Client: What are the two sequences?

Consultant: The target is a carrier domain-containing protein from Vallitalea guaymasensis, possibly just one domain: MTDNNIKEQIVNLINTVKGINLKEEDYDEHLFSSKIDLSPRDLVYVFLKIEELFKTKIPEENIINEDFITINKITEIVSSVR

The starting binder is an antibody Fv: VH: EVQLVESGGGLIQPGGSLRLSCAASGLTPSDLLSSWVRQAPGKGLEWVSVIVFAYIAIYADSVKGRFTISRDNSKNTLYLQMNSLRAEDTAVYYCARFDNGGFSWGQGTLVTVSS VL: DIQMTQSPSSLSASVGDRVTITCQASQDINDELNWYQQKPGKAPKLLIYDADNLQTGVPSRFSGSGSGTDFTFTISSLQPEDIATYYCQQDYGSHWTFGQGTRLEIK

Co-folded model of the target and the binder:
């Protein structure tokens, strides 16, 4: 699965959870910024759903480094652990 | 069933600092989401802060830059470091821990900020 | 931040009455609205999550409805133990906010 396919699935998940339509200009936006305004509860759901969808475990190191905060960074994490 | 006990409240002068603790006992879930909510005397509930995965924190605008939420997984304890305290920070502070479809709440600890 | 406006601010009703409390959000929050009960001297207790889902162990006389900006909380037949203040709370945005509360008393 390519990085573009991974990114598309992550974007679709967030769009579905939030009821929005993110554009490429939003992919480096902080998920908690006023532009996206993702709920902390939704971030937990997205995290769990990504682990289920890609059949993987996200390393604690990536969470500690706050890498799980933008679509592009989340895509990089998922690409590296598959 | 998780029981939460807050501590560290007290009387402090404006500009002072306090650290609140919230110790969890009983069977602990994965600690994906923990929060502080406060209630000024005779007033409503106000969300203060939440921490996701023990590391990713968000704050209400009224406390951002002054308060720091953190968690020590080895002690199963949630903290709220409160600096530059103001009179409007006077409240009962509740910790809450999100567990599989619901929140568990402590009974609160009173912080009074007064000259 | 998303503002939550509850109505009424206080309410007095008799045992057996149907009680309705409303909550209006300053923007569309889908169904991401929760209802809490707080009895005097106690911590808040979650009753309803995501607009209309009854929390485990909460009596079925409590219910919620709505989506978008307008939400309703209902007690179908008021009981003496329902004396409390009720709060709506949105968790749609990155900053969570509560309504100002509705104090419910028994006549």
């Amino acid at each position: 699965m390519t990085d573009n396919n991974i990114k598309e699935q992550i974007v679709n998940l967030i769009n579905t959870v939030k009821g929005i339509n993110l554009k490429e200009e939003d992919y480096d936006e902080h998920l908690f910024s006023s532009k996206i305004d993702l709920s902390p509860r939704d971030l937990v759901y997205v995290f769990l759903k990504i682990e289920e969808l890609f059949k993987t475990k996200i390393p604690e190191e990536n969470i500690i480094n706050e890498d799980f905060i933008t679509i592009n960074k989340i895509t990089e994490i998922v690409s590296s652990v598959r | 069933e998780v029981q939460l006990v807050e501590s560290g409240g007290g009387l402090i002068q404006p500009g002072g600092s306090l650290r609140l603790s919230c110790a969890a006992s009983g069977l602990t879930p994965s600690d994906l989401l923990s929060s502080w909510v406060r209630q000024a005397p005779g007033k409503g509930l106000e969300w203060v802060s939440v921490i996701v995965f023990a590391y990713i924190a968000i704050y209400a605008d009224s406390v951002k830059g002054r308060f720091t939420i953190s968690r020590d997984n080895s002690k199963n304890t949630l903290y709220l470091q409160m600096n530059s305290l103001r009179a409007e920070d006077t409240a009962v502070y509740y910790c809450a821990r999100f567990d599989n479809g619901g929140f568990s709440w402590g009974q609160g600890t009173l912080v009074t900020v007064s000259s | 931040d998303i503002q939550m406006t509850q109505s009424p601010s206080s309410l007095s009703a008799s045992v057996g009455d149907r009680v309705t409390i409303t909550c209006q959000a300053s923007q569309d929050i889908n169904d991401e609205l929760n209802w809490y009960q707080q009895k005097p001297g106690k911590a808040p207790k979650l009753l309803i999550y995501d607009a209309d889902n009854l929390q485990t162990g909460v009596p079925s006389r409590f219910s919620g409805s709505g989506s978008g900006t307008d939400f309703t909380f209902t007690i179908s037949s008021l009981q003496p133990e329902d004396i409390a203040t009720y709060y709506c709370q949105q968790d749609y945005g990155s900053h969570w906010t509560f309504g100002q509360g509705t104090r419910l008393e028994i006549k």

Client: Where do they meet?

Consultant: The heavy chain covers a largely hydrophobic surface including the target's Phe32, Pro40, Leu43, Val44, Phe47 and Ile63. The light chain meets Asp37, Ser39 and Arg41. Binder residues carry H: or L: and are numbered sequentially along each chain; unprefixed residues are the target's. All structures and binding effects here come from computation, not experiment. Each step is compared with the reference, the best design so far.

Client: What does the first step, H:Phe98Pro, do?

Consultant: Predicted affinity is about the same, so the reference stays. In CDR-H3, the phenyl ring rests against Arg41, whereas proline makes no lasting contact. L:Trp96 also loses its hydrogen bond to Ser39. Neither interaction seems essential.

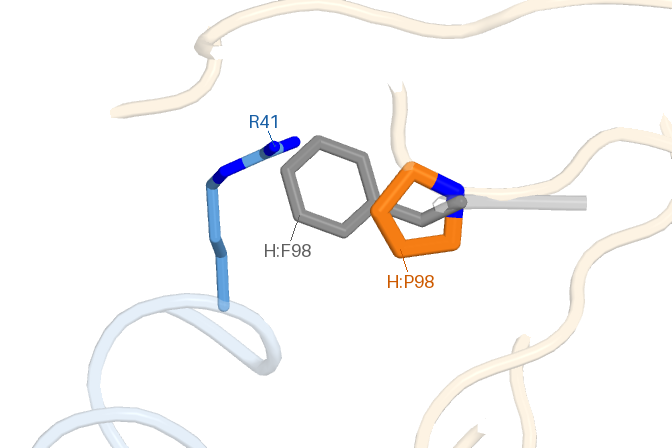
H:Phe98Pro beside Arg41, with the old side chain gray, the new one orange and target residues blue. In every panel, a dashed line is a polar contact in that particular model; the discussion ignores those that don't recur across predictions.

Client: And H:Phe53Asp, in CDR-H2?

Consultant: It underperforms in silico and is dropped. Phenylalanine lies against Leu43, Val44, Phe47 and Ile63, and aspartate holds none of them. A short, charged side chain is probably a poor match for this greasy patch.

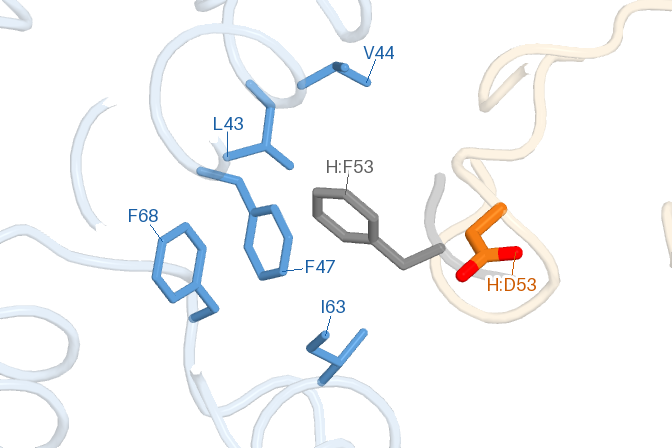
H:Phe53Asp with Leu43, Val44, Phe47, Ile63 and Phe68.

Client: What about L:Ser94Trp, in CDR-L3?

Consultant: It is predicted to bind more weakly and is not kept. Serine touches Phe32 and hydrogen-bonds to its backbone and to Asp37. Tryptophan still bonds to Asp37 and spreads over Phe32, Leu38, Ser39 and Pro40, but the pose shifts. Despite new contacts elsewhere, H:Leu33 and H:Val50 come away from Pro40, suggesting that the double ring is too bulky.

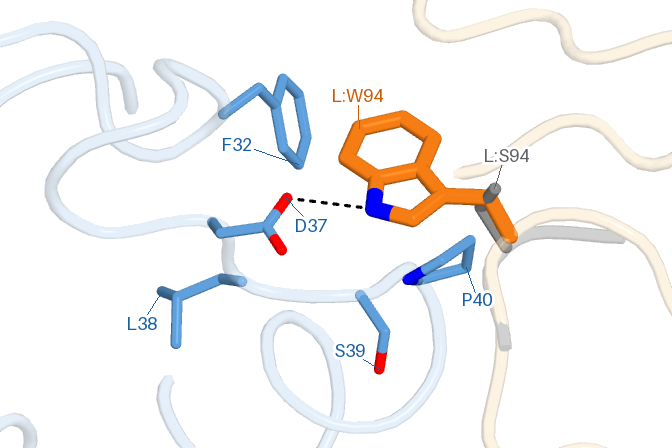
L:Ser94Trp with Phe32 and Asp37 through Pro40, the old binder overlaid on the new pose.

Client: How does H:Ser30Arg fare?

Consultant: Predicted affinity is higher, and this becomes the reference. The CDR-H1 serine has no stable partner. Arginine reaches Phe47, forms a salt bridge with Glu51 and hydrogen-bonds to the Ile58 backbone, though it lies against the like-charged Lys57. Neighbouring contacts rearrange: H:Leu32 gains Phe47, H:Phe53 trades Val44 for Phe68, and H:Tyr55 loses its bond to Glu60. The benefit plausibly comes from a longer side chain covering unused surface.

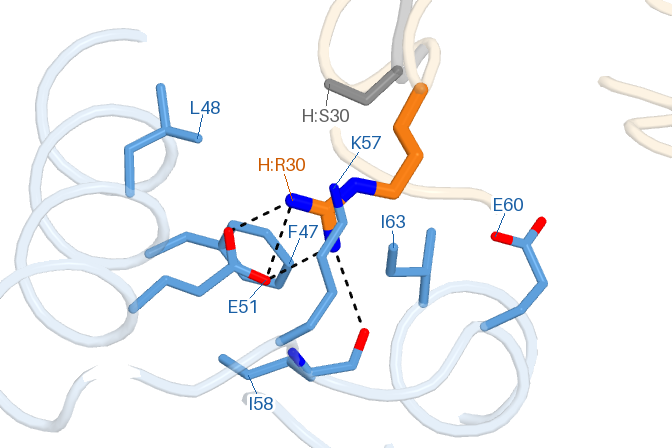
H:Ser30Arg with Phe47, Glu51, Lys57 and Ile58, the old binder overlaid on the new pose.

Client: What happens with L:Gly93Ser?

Consultant: Predicted affinity is lower, so glycine stays. Both residues only graze Ser39 and Pro40, which leaves the result unexplained by contacts. CDR-L3 may need glycine's backbone freedom.

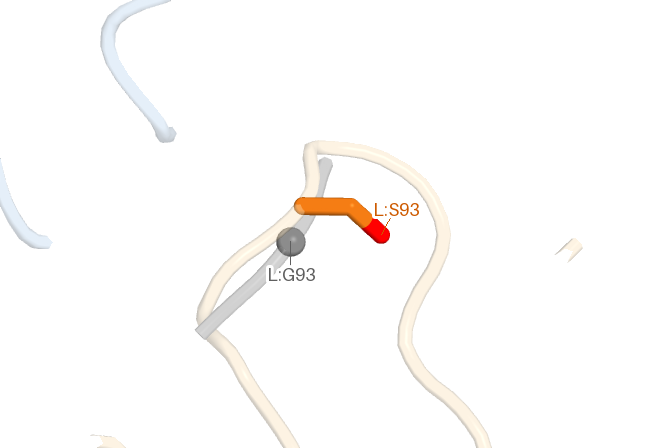
L:Gly93Ser, with no target residue near enough to draw.

Client: And L:Ser94His?

Consultant: It outperforms the reference in silico and replaces it. By now the serine only brushes the stretch from Asp37 to Pro40. Histidine sits against Phe32 and Ser39 and hydrogen-bonds to Asp37 and the Leu38 backbone. Elsewhere, H:Ile56 gains Leu43 and H:Asn73 gains Ile64. A compact polar ring seems to fill this space without tryptophan's crowding.

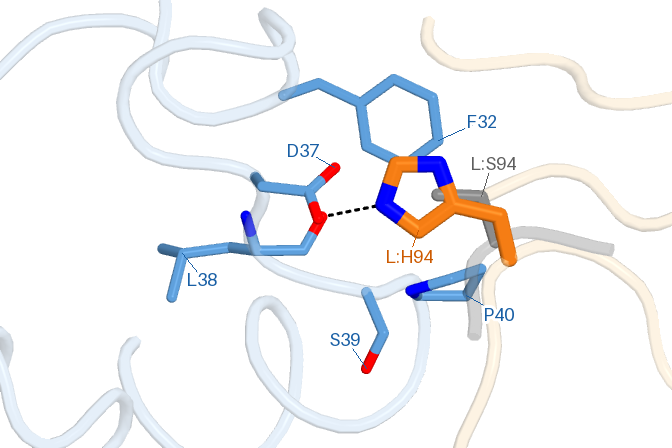
L:Ser94His with Phe32, Asp37, Leu38, Ser39 and Pro40.

Client: What does H:Leu32Tyr do in CDR-H1?

Consultant: This mutation is predicted to bind more weakly, and leucine remains. Tyrosine keeps Val44, Phe47 and Leu48 but not Ile63. H:Arg30 gains a salt bridge to Glu60 while leaving Phe47, and H:Tyr55 loses its hold on Asn62 and Asn65. The larger ring may be disturbing its neighbours.

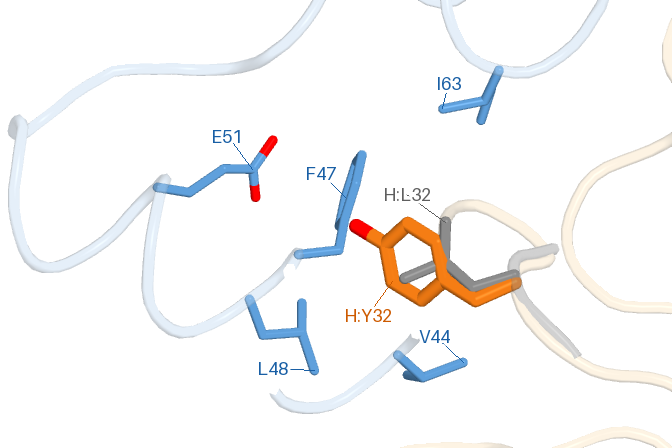
H:Leu32Tyr with Val44, Phe47, Leu48, Glu51 and Ile63.

Client: How about H:Tyr55His?

Consultant: It underperforms in silico and is set aside. In the reference, this CDR-H2 tyrosine hydrogen-bonds to the backbones of Asn62 and Phe68 and nestles among Ile63, Ile64, Asn65, Glu66 and Ile69. Histidine retains only Glu66. Next door, H:Ala54 loses its backbone hydrogen bond with Ile63 and its contact with Ile64. Histidine is probably too short to span this site.

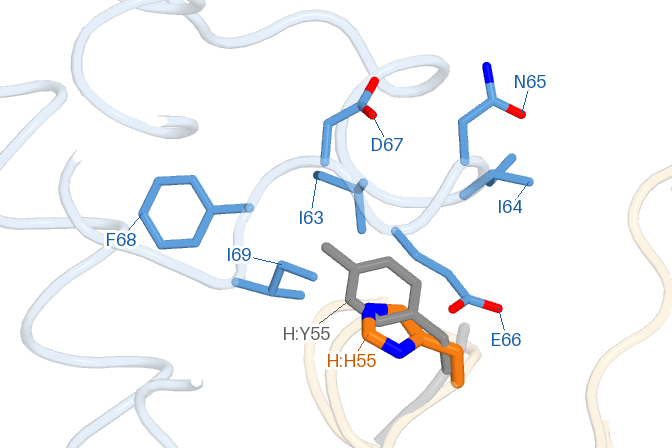
H:Tyr55His with the stretch from Ile63 to Ile69.

Client: And H:Asn100Leu?

Consultant: Predicted affinity hardly moves, and the reference stands. Neither side chain at this CDR-H3 position engages the target consistently, so the added hydrophobicity apparently goes unused.

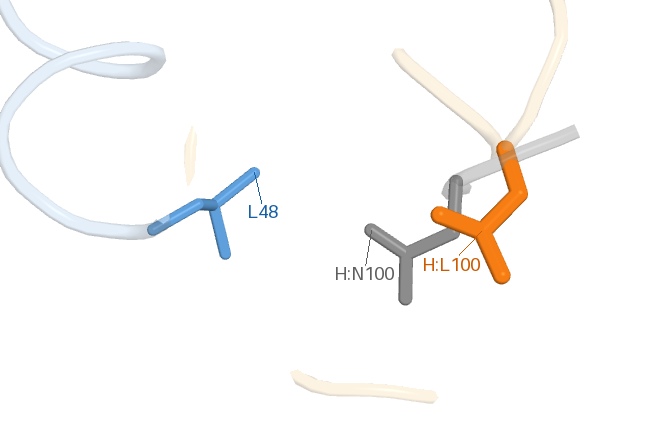
H:Asn100Leu near Leu48.

Client: What comes of H:Val52Glu?

Consultant: Predicted affinity is much lower, so valine stays. It fits against Pro40 and Leu43, while glutamate merely skims Phe32 and Leu43. H:Ala54 again lets go of Ile63 and Ile64. A carboxylate in this nonpolar spot likely gives up water without finding a partner, unsettling CDR-H2.

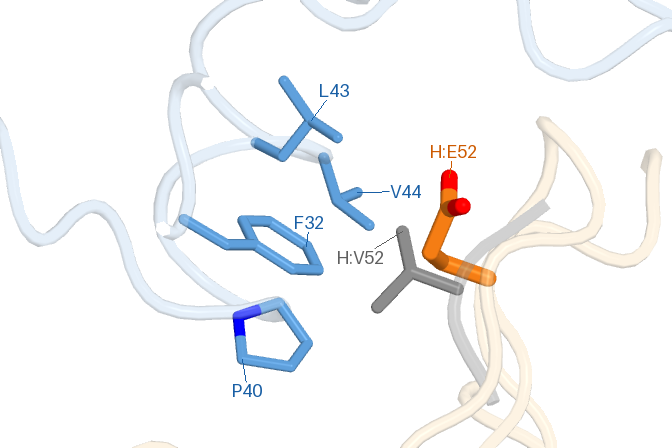
H:Val52Glu with Phe32, Pro40, Leu43 and Val44.

Client: What about L:Asp50Asn, in CDR-L2?

Consultant: The two are level in silico, and aspartate is retained. Its salt bridge with Arg41 becomes a hydrogen bond. A neutral partner may suffice because L:Glu32 and L:Asp91 also offer that arginine negative charge.

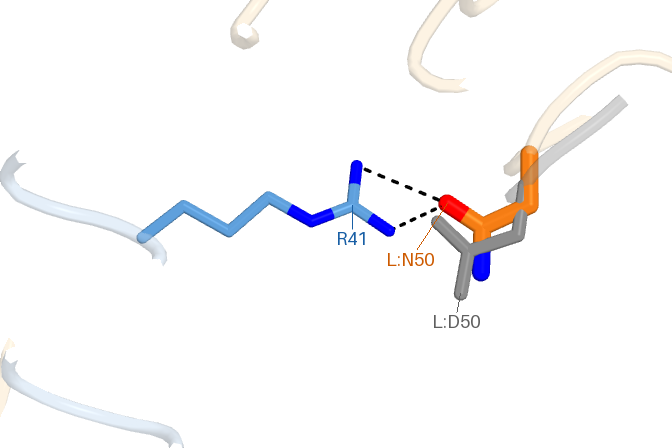
L:Asp50Asn beside Arg41.

Client: How does H:Arg30Tyr compare?

Consultant: It is predicted to bind about as tightly, so arginine stays. Tyrosine keeps Phe47 and the Ile58 backbone bond and adds Glu60 and Ile63. Both the Glu51 salt bridge and the like-charge encounter with Lys57 disappear. Positive charge seems optional here.

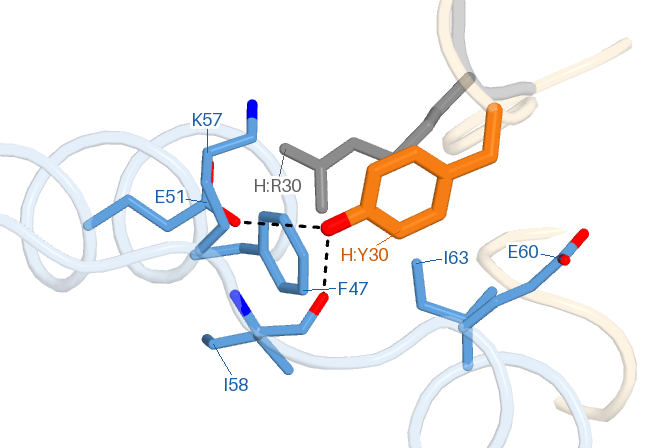
H:Arg30Tyr with Phe47, Glu51, Lys57, Ile58, Glu60 and Ile63.

Client: And H:Phe53Leu?

Consultant: It underperforms by a wide margin in silico and is discarded. Leucine keeps Phe47 and Phe68 but exchanges Ile63 for Leu43. H:Ala54 loses Ile63 and Ile64, and H:Leu32 loses Ile63 too. Taken with the aspartate result, this suggests that the pocket needs phenylalanine's size and flat shape as well as its hydrophobicity.

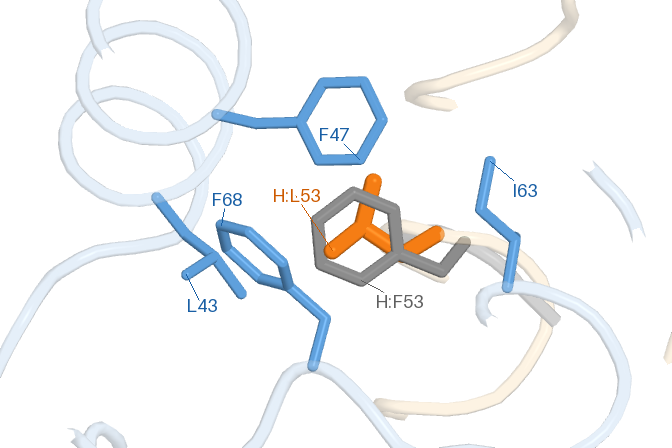
H:Phe53Leu with Leu43, Phe47, Ile63 and Phe68.

Client: What does H:Leu32Val do?

Consultant: Predicted affinity is essentially unchanged, and leucine remains. Valine touches only Phe47, giving up Val44, Leu48 and Ile63 at no evident cost. The position appears to tolerate shrinking better than enlargement to tyrosine.

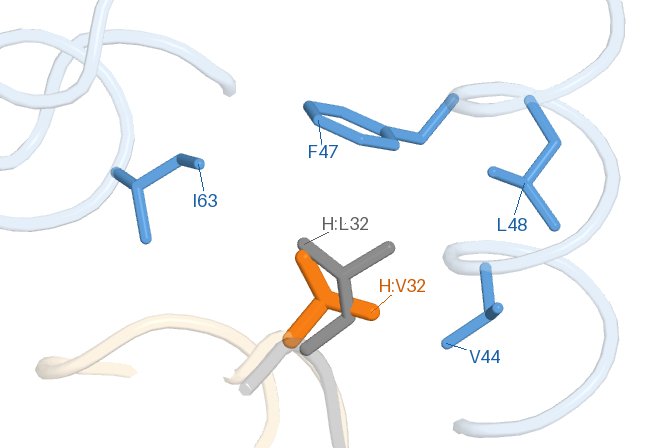
H:Leu32Val with Val44, Phe47, Leu48 and Ile63.

Client: How about H:Arg30Leu?

Consultant: It roughly ties with the reference in silico and is not adopted. Leucine contacts Phe47, Glu60 and Ile63, with neither the salt bridge nor the Ile58 bond. Arginine, tyrosine and leucine all reach Phe47, which serine does not, so that coverage may be what counts.

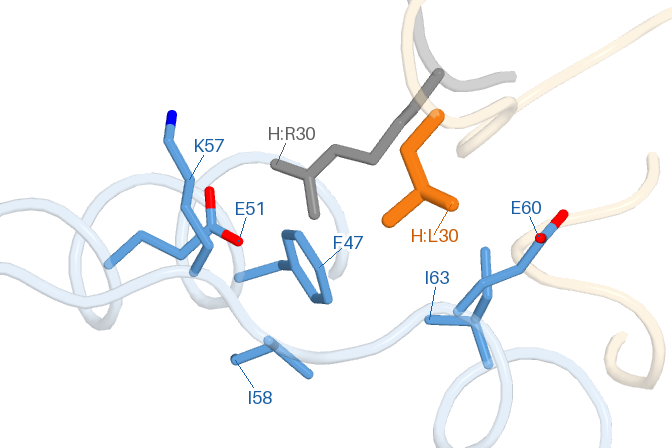
H:Arg30Leu with Phe47, Glu51, Lys57, Ile58, Glu60 and Ile63.

Client: And L:Tyr92Asn?

Consultant: No real change in affinity is predicted, so tyrosine stays. At this stage, either CDR-L3 residue makes only glancing contact with Ser39, and the ring seems to contribute little.

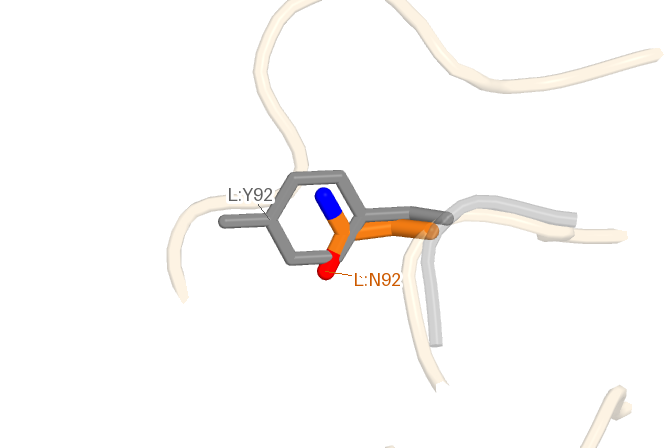
L:Tyr92Asn, with no target residue within drawing range.

Client: What happens with L:Asp31Gln?

Consultant: Predicted binding is much the same, and the reference holds. Neither residue at this CDR-L1 position settles against the target, which probably explains why removing the charge matters so little.

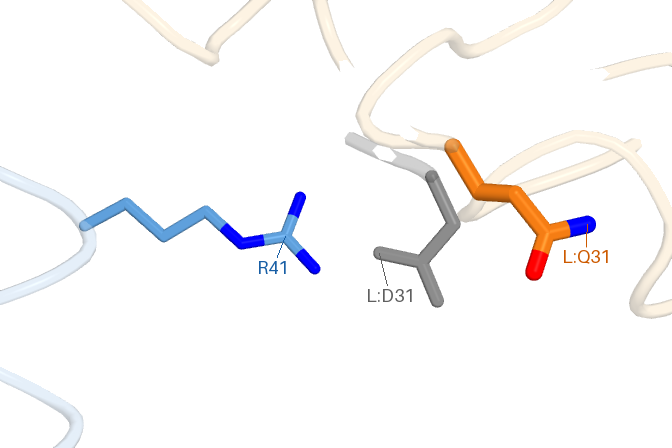
L:Asp31Gln near Arg41.

Client: What about H:Ile58Glu?

Consultant: It is predicted to bind more tightly and becomes the reference. The CDR-H2 isoleucine touches Phe32 and Pro40; glutamate keeps only Phe32 and forms no salt bridge. Meanwhile, H:Ile56 gains His30 and L:His94 gains side-on contact with the target through Leu38. The neighbours may settle better, but glutamate's own contacts do not explain the gain.

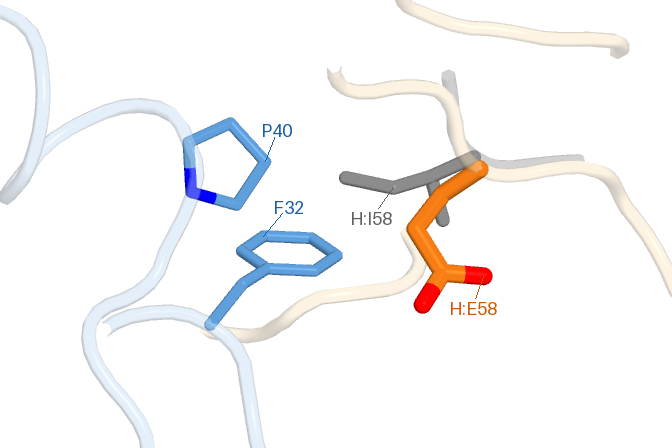
H:Ile58Glu with Phe32 and Pro40.

Client: Which design is best overall?

Consultant: The one combining H:Ser30Arg, L:Ser94His and H:Ile58Glu. Its predicted affinity is far higher than the starting design's, and its interface is modelled with confidence.

Its sequence is: VH: EVQLVESGGGLIQPGGSLRLSCAASGLTPRDLLSSWVRQAPGKGLEWVSVIVFAYIAEYADSVKGRFTISRDNSKNTLYLQMNSLRAEDTAVYYCARFDNGGFSWGQGTLVTVSS VL: DIQMTQSPSSLSASVGDRVTITCQASQDINDELNWYQQKPGKAPKLLIYDADNLQTGVPSRFSGSGSGTDFTFTISSLQPEDIATYYCQQDYGHHWTFGQGTRLEIK

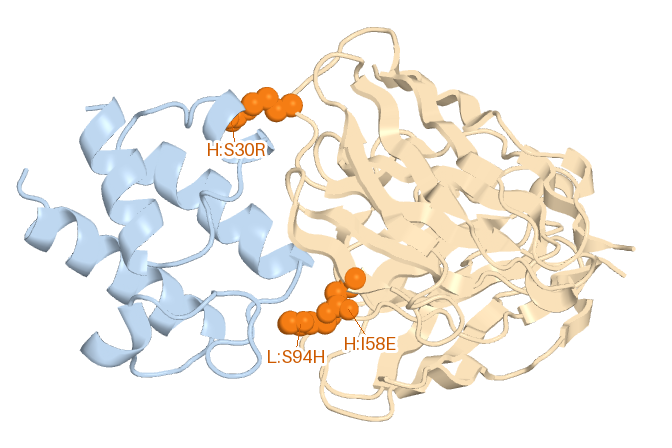
The final complex, with the target pale blue, the binder pale orange and side chains that differ from the start as orange spheres.

Client: So what does this target want from a binder?

Consultant: The predictions favor a closely fitted CDR-H2: small, nonpolar H:Val52 against Pro40 and Leu43, aromatic H:Phe53 among Phe47, Ile63 and Phe68, and H:Tyr55 reaching the backbones of Asn62 and Phe68. Between those rings, H:Ala54 pairs with the Ile63 backbone, a bond lost in several designs predicted to bind more weakly.

Around that core, they favor a side chain at H:30 long enough to reach Phe47, a modest aliphatic one at H:32, and histidine at L:94 for Asp37 and Leu38. Glutamate is preferred to isoleucine at H:58, for unclear reasons. Light-chain acids meet Arg41, although L:50 can be a neutral amide.

They argue against negative charge at H:52 or H:53, smaller replacements at H:53 or H:55, bulky rings at H:32 or L:94, and serine in place of L:Gly93. The mutations tried at H:98, H:100, L:31 and L:92 make little predicted difference.